This site poses a mixed chemical problem: a binder must cover nonpolar side chains while accommodating the positive and negative charges beside them. The target is a glutaredoxin family protein from Pallidibacillus, and the binder is a nanobody. All structures and binding effects here are predicted by computation, not measured.

Target: MVELILYAREGCHLCEEAELQLKVLQTSFPFNVKQIDIETDDQLNLKYGLSIPVIEYKGQVIQEGKIDTGKLILILQKIMEDNGCTI

Starting nanobody: QVQLVESGGGLVQAGGSLRLSCAASGITDDFLAMAWYRQDPGKQRALVARIWSIGVTSYDDSVKGRFTISRDNAKNTVHLQMNSLKPEDTAVYYCNAIDDDTLEDYWGQGTQVTVSS

Structure prediction before any mutation:
């Protein structure tokens, strides 16, 4: 199963928007989301603190900040191909 | 205007190797990913291997352990090292690149790979 990582923190409205968009897309694409609170790790906060929300696939940043759903769909289609998933 | 040019295809006996190369020109932005696809007669293109800009790779199950995709970011060139070739690997192979910003697909003209038994 494809896994995406959502780096976020509490009180981040763009992170809440990203979470909602990912949940909607899960109805059309077979993937899991692992949400990580960057404030639990100083290195993550240093790396992503000014960029959140960050959506990551196998270490590759897919999108960050204000999520463009259209672009996310196009990228998800490529990720599905990478994993042998037919959509 | 982005152009992708494949090279390295040809005829090889089963068990042999080929190295495909794809050079990109006319680039004003970086690519999010580059890939090799194959096309069998009468079928749609299918992904063989992809390499993402940070170096993460993905492979179709049928080529894992035999093919290796690599990218020279300084030259905007992607390679496919094809080892232990089988007749089933016979196809036209296409280079693909995805623009980092627009996510537009670019395609090469294709290079024929023929593996004889």
């Amino acid at each position: 199963m494809v896994e995406l990582i959502l780096y976020a923190r509490e009180g981040c409205h763009l992170c809440e928007e990203a979470e909602l968009q990912l949940k909607v897309l899960q109805t059309s694409f077979p993937f899991n989301v692992k949400q990580i609170d960057i404030e639990t790790d100083d290195q993550l906060n240093l790396k992503y603190g000014l960029s959140i929300p960050v959506i990551e696939y196998k270490g590759q940043v897919i999108q960050e900040g204000k999520i463009d759903t259209g672009k996310l769909i196009l990228i998800l289609q490529k990720i599905m191909e990478d994993n042998g998933c037919t959509i | 205007q982005v152009q992708l040019v494949e090279s390295g295809g040809g005829l090889v006996q089963a068990g042999g190797s080929l190295r495909l190369s794809c050079a990109a020109s006319g680039i004003t932005d970086d690519f999010l990913a580059m890939a090799w696809y194959r096309q069998d007669p009468g079928k749609q293109r299918a992904l063989v291997a992809r390499i993402w800009s940070i170096g993460v790779t993905s492979y179709d199950d049928s080529v894992k352990g035999r093919f290796t995709i690599s990218r020279d970011n300084a030259k905007n060139t992607v390679h496919l090292q094809m080892n232990s070739l089988k007749p089933e690997d016979t196809a036209v192979y296409y280079c693909n690149a995805i623009d980092d910003d627009t996510l537009e697909d670019y395609w090469g003209q294709g290079t024929q790979v023929t593996v004889s038994s």

Numbering is sequential along each chain, not by an antibody scheme. Mutations are always in the nanobody.

## Trial 1

Problem: Is Arg50Tyr/Tyr59Asn a gain, a loss or a wash?

Solution: A large predicted loss, with no reliable pose. In the starting design, CDR2's Arg50 forms salt bridges with target Glu81 and Asp82, while Tyr59 makes no steady contact. Neutral tyrosine cannot replace those bridges, which is the likelier cause.

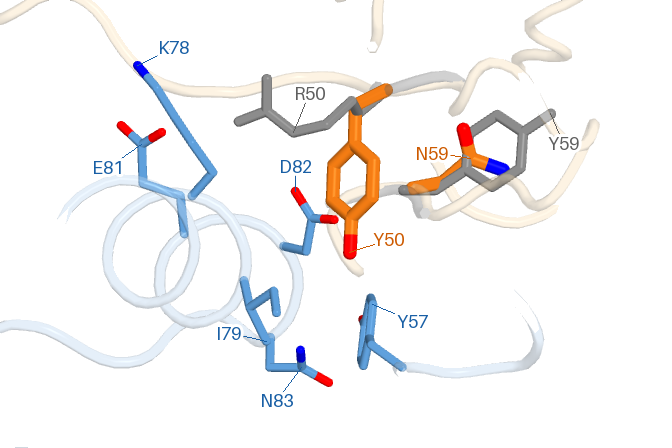
Arg50Tyr/Tyr59Asn overlaid on the earlier pose near target Glu81 and Asp82, with old side chains gray, new ones orange and target residues blue. Only one of the repeated predictions is pictured each time, with dashes for its possible hydrogen bonds; the discussion ignores those that don't recur across predictions.

## Trial 2

Problem: Is Leu32Gly/Asp101Thr/Leu103Phe worth pursuing?

Solution: No, predicted binding is far worse, and the pose is uncertain. CDR1's Leu32 and CDR3's Leu103 both cover target Ile75, while Asp101 makes a backbone hydrogen bond to target Lys71. Glycine removes nonpolar cover and phenylalanine may crowd, but their effects cannot be separated.

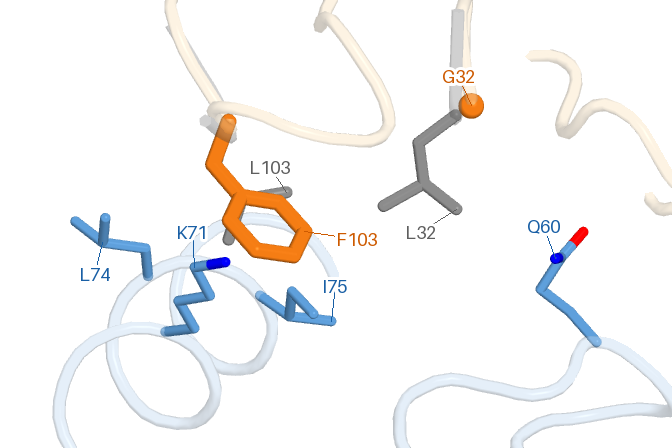
Leu103Phe and Leu32Gly overlaid on the earlier pose near target Gln60, Lys71 and Ile75.

## Trial 3

Problem: Can Ser53Leu/Ser58Ala be regarded as beneficial?

Solution: Yes, predicted binding improves, making this the working design. In CDR2, Leu53 keeps the backbone hydrogen bond to target Gln60, and Ala58 still touches target Asp82. Both serine side-chain hydrogen bonds disappear, suggesting they are dispensable, though the contacts do not explain the gain.

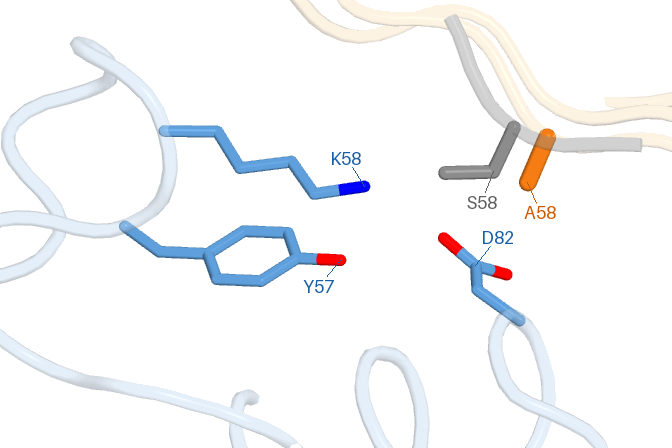
Ser58Ala beside target Tyr57, Lys58 and Asp82.

## Trial 4

Problem: Should Ile98Glu/Asp101Glu be kept or cut, or does it not matter?

Solution: Cut; predicted binding falls sharply, leaving no convincing pose. CDR3's Ile98 rests against target Lys78, and Asp101 bonds to target Lys71 through its backbone. Glutamate looks complementary to lysine, but position 98 may need nonpolar contact with lysine's hydrocarbon stem.

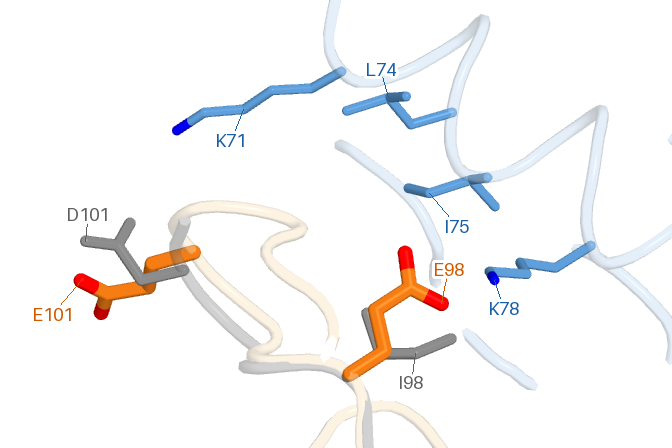
Ile98Glu/Asp101Glu overlaid on the earlier pose near target Lys71 and Lys78.

## Trial 5

Problem: Does Leu32Asp/Ile54Leu leave binding intact?

Solution: No, the prediction is much worse, with no settled pose. CDR2's Ile54 contacts target Gly59 and Gln60, and leucine preserves its nonpolar character. Asp32, which would put a charge against target Ile75, is the stronger suspect.

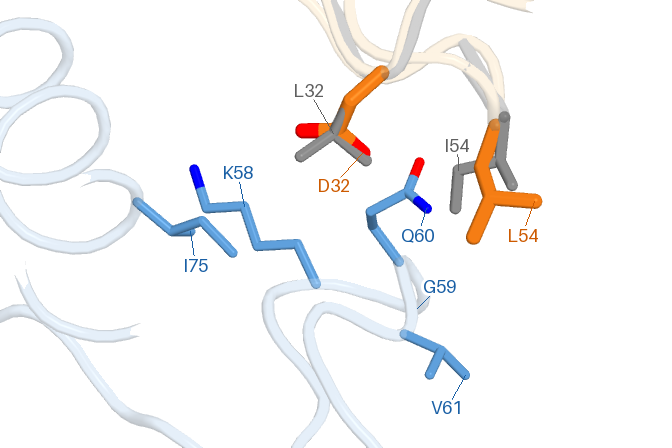
Leu32Asp/Ile54Leu overlaid on the earlier pose near target Gly59, Gln60 and Ile75.

## Trial 6

Problem: Would ordering Ile54Val/Ala58Val/Ile98Arg give a better binder?

Solution: No, a far worse one is predicted, without a dependable pose. Val54 is a modest trim, but Val58 adds bulk beside target Asp82, and Arg98 brings positive charge toward target Lys78. Crowding or repulsion could be responsible.

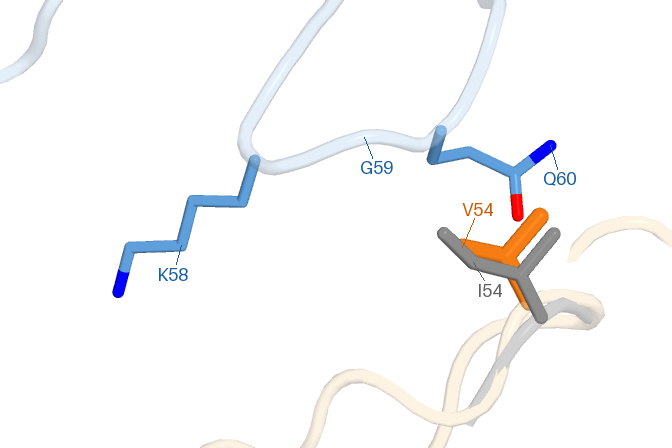
Ile54Val overlaid on the earlier pose near target Gly59 and Gln60.

## Trial 7

Problem: Is Val56Ile/Asp100Asn/Asp105Glu a gain, a loss or a wash?

Solution: A predicted gain, and the new working design. CDR2's Ile56 retains contact with target Lys58, while Asn100 has no steady partner. CDR3's Glu105 keeps the salt bridge to target Lys78 and also reaches Leu74. Nanobody Tyr37 gains a hydrogen bond to that lysine, while Asp101 loses its bond to target Lys71. Added reach may help, but no mutation earns sole credit.

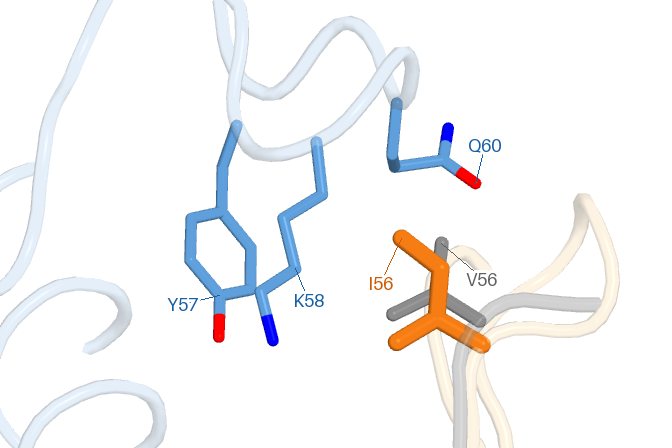
Val56Ile beside target Tyr57, Lys58 and Gln60.

## Trial 8

Problem: Is Leu32Lys/Leu103Ile worth pursuing?

Solution: No, computed binding is much poorer, and no clear pose emerges. Both leucines touch target Ile75. Lysine introduces charge at that nonpolar patch, which probably matters more than isoleucine's altered branching.

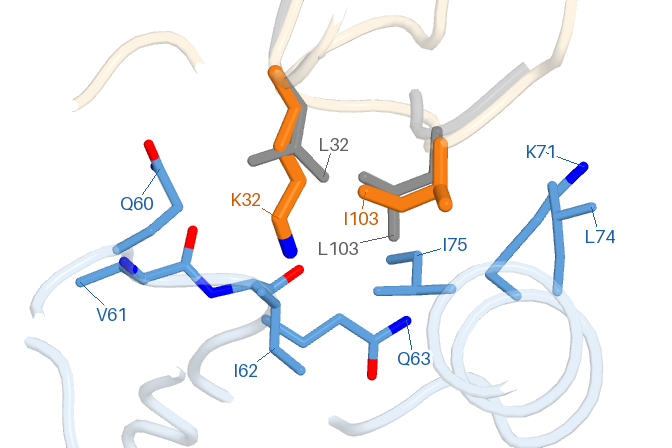
Leu32Lys/Leu103Ile overlaid on the earlier pose near target Gln60, Lys71 and Ile75.

## Trial 9

Problem: Can Leu53His/Ile54Asp be regarded as beneficial?

Solution: No, it is predicted to be detrimental. Both positions keep their backbone hydrogen bonds to target Gln60, but Asp54 lacks isoleucine's contact with target Gly59. Polar side chains here may give up water without finding a compensating partner.

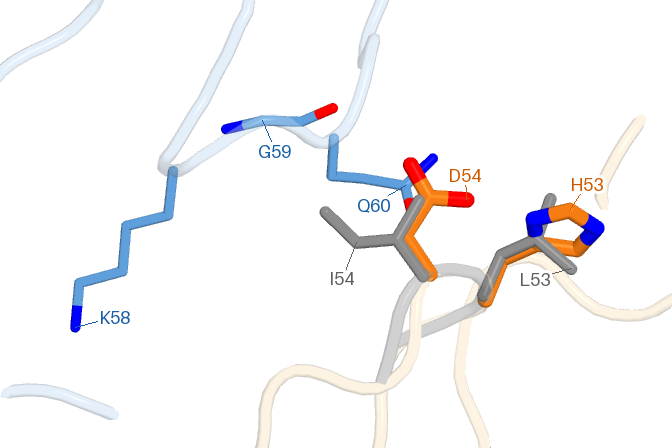
Leu53His/Ile54Asp beside target Lys58, Gly59 and Gln60.

## Trial 10

Problem: What is the call on Trp52Phe/Leu103Val: keep, cut or indifferent?

Solution: Cut; modelled binding drops steeply, and the pose becomes unreliable. CDR2's Trp52 lies against target Tyr57, Ile75 and Ile79 and hydrogen-bonds to Asp82. Phenylalanine is smaller and lacks the ring NH, plausibly weakening both roles. Val103 may also contribute.

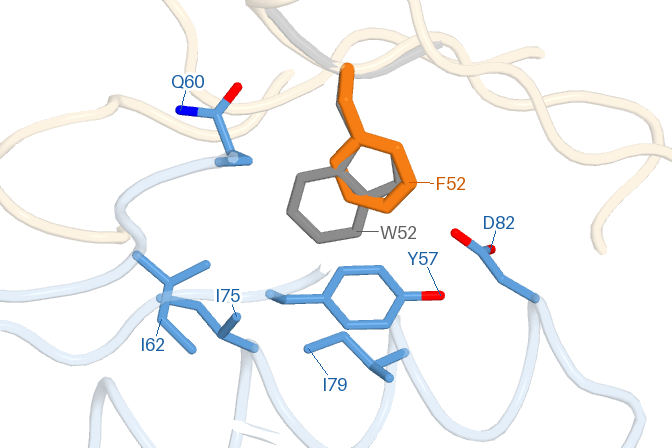
Trp52Phe overlaid on the earlier pose near target Tyr57, Ile75, Ile79 and Asp82.

## Trial 11

Problem: Does Arg50Ser/Trp52Leu/Thr102Glu leave binding intact?

Solution: No, predicted binding is badly impaired, with no credible pose. Thr102 only grazes target Lys71. The likelier damage comes from removing Arg50's salt bridges and Trp52's broad ring, including both side-chain bonds to target Asp82.

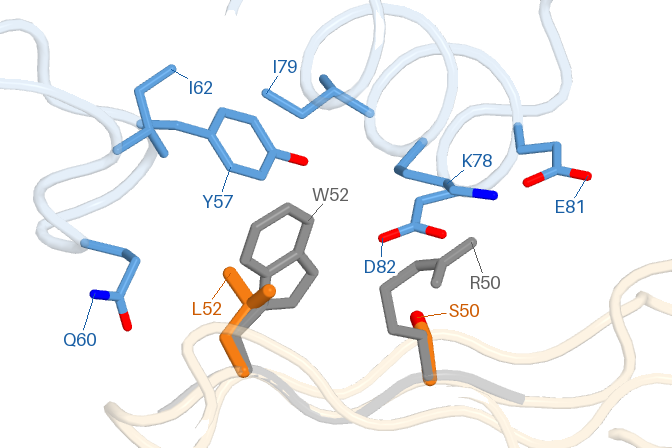
Arg50Ser and Trp52Leu overlaid on the earlier pose near target Ile79, Glu81 and Asp82.

## Trial 12

Problem: Would ordering Ile98Lys/Glu105Thr give a better binder?

Solution: No, it is expected to bind far worse, and its pose is unresolved. Both positions meet target Lys78. Thr105 cannot form the salt bridge, and Lys98 replaces nonpolar contact with a like charge, so both plausibly hurt.

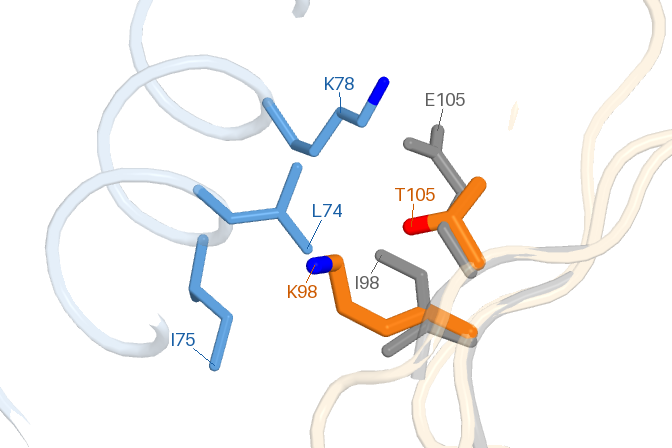
Ile98Lys/Glu105Thr overlaid on the earlier pose near target Leu74 and Lys78.

## Trial 13

Problem: Is Leu32Gln/Ile56Gln/Glu104Gln a gain, a loss or a wash?

Solution: A large predicted loss. Gln32 gains a hydrogen bond to target Val61's backbone but loses contact with Ile75. Gln56 still touches target Lys58, while Gln104 gives up a salt bridge to target Lys71. Nanobody Leu53 also loses its bond to target Gln60. The new hydrogen bond apparently cannot compensate.

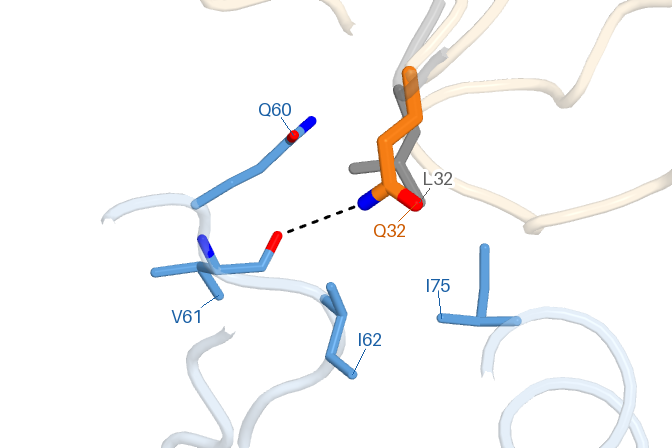
Leu32Gln beside target Gln60, Val61 and Ile75.

## Trial 14

Problem: Is Ile54Val/Leu103Gly/Glu105Asp worth pursuing?

Solution: Not for binding; the prediction is about the same, so the working design stays. Val54 preserves isoleucine's contacts, and Asp105 still pairs with target Lys78. Gly103 only brushes the helix that leucine covered, while nanobody Trp52 gains contacts with target Gln60 and Lys78. Bulk at 103 seems unnecessary.

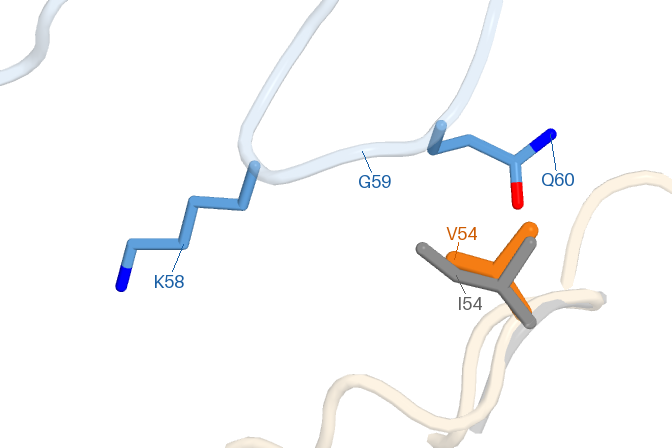
Ile54Val beside target Lys58, Gly59 and Gln60.

## Trial 15

Problem: Can Ile54Leu/Leu103Ser be regarded as beneficial?

Solution: No, it is predicted to be inconsequential and is not carried forward. Leu54 keeps the backbone bond to target Gln60, and Ser103 touches only target Lys71. Nanobody Thr102 gains a backbone bond to that lysine as Glu104 loses its salt bridge, so the changes may cancel. Tolerance of Leu54 further implicates Asp32 in trial 5.

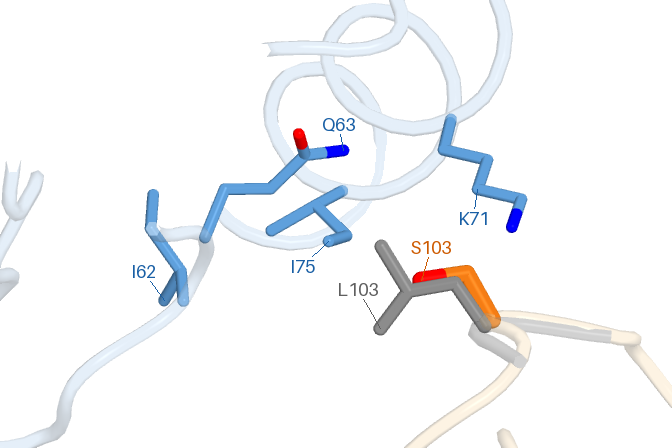
Leu103Ser beside target Gln63, Lys71 and Ile75.

## Trial 16

Problem: What is the call on Ile54Ala/Leu103Ala: keep, cut or indifferent?

Solution: Keep; predicted binding improves, and this becomes the working design. Ala54 retains the backbone bond to target Gln60, while Ala103 trades leucine's contacts for target Leu74. Nanobody Trp52 and Ile56 gain contact with target Gln60, although Glu104's salt bridge is lost. Smaller side chains may let their neighbors settle better, but neither alanine is tested alone.

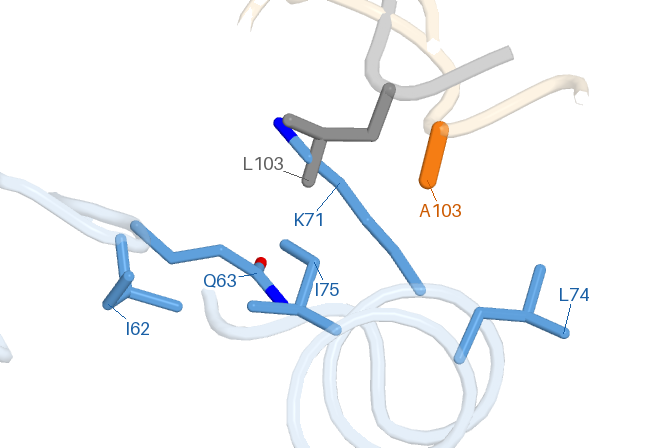
Leu103Ala beside target Lys71, Leu74 and Ile75.

## What the target wants

The best design carries Ser53Leu/Ile54Ala/Val56Ile/Ser58Ala/Asp100Asn/Leu103Ala/Asp105Glu. It is predicted to bind far better than the start, with a confidently modelled interface.

Final nanobody: QVQLVESGGGLVQAGGSLRLSCAASGITDDFLAMAWYRQDPGKQRALVARIWLAGITAYDDSVKGRFTISRDNAKNTVHLQMNSLKPEDTAVYYCNAIDNDTAEEYWGQGTQVTVSS

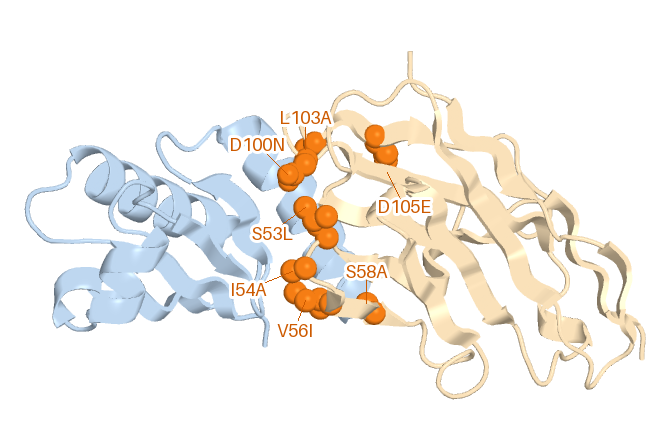
The final complex, with the target pale blue, the nanobody pale orange and side chains that differ from the start as orange spheres.

The predictions favor a nonpolar center: Leu32 and Trp52 over target Ile75, with the tryptophan also reaching target Ile79 and Asp82, and Ile98 against target Lys78. Around it they favor matched charges, with Arg50 facing target Glu81 and Asp82 and an acidic residue at 105 facing target Lys78. Framework Tyr37 and Leu47 also contact the target's acidic patch.

At the edges, they favor nonpolar residues at 53, 54 and 56, with the backbone of 53 and 54 bonding to target Gln60. Small side chains suffice at 54, 58 and 103.

Since mutations always come in groups, individual preferences remain inferences. The predictions argue against replacing Arg50 or Trp52, putting glycine or polar residues at 32, placing either charge at 98, or neutralizing 105.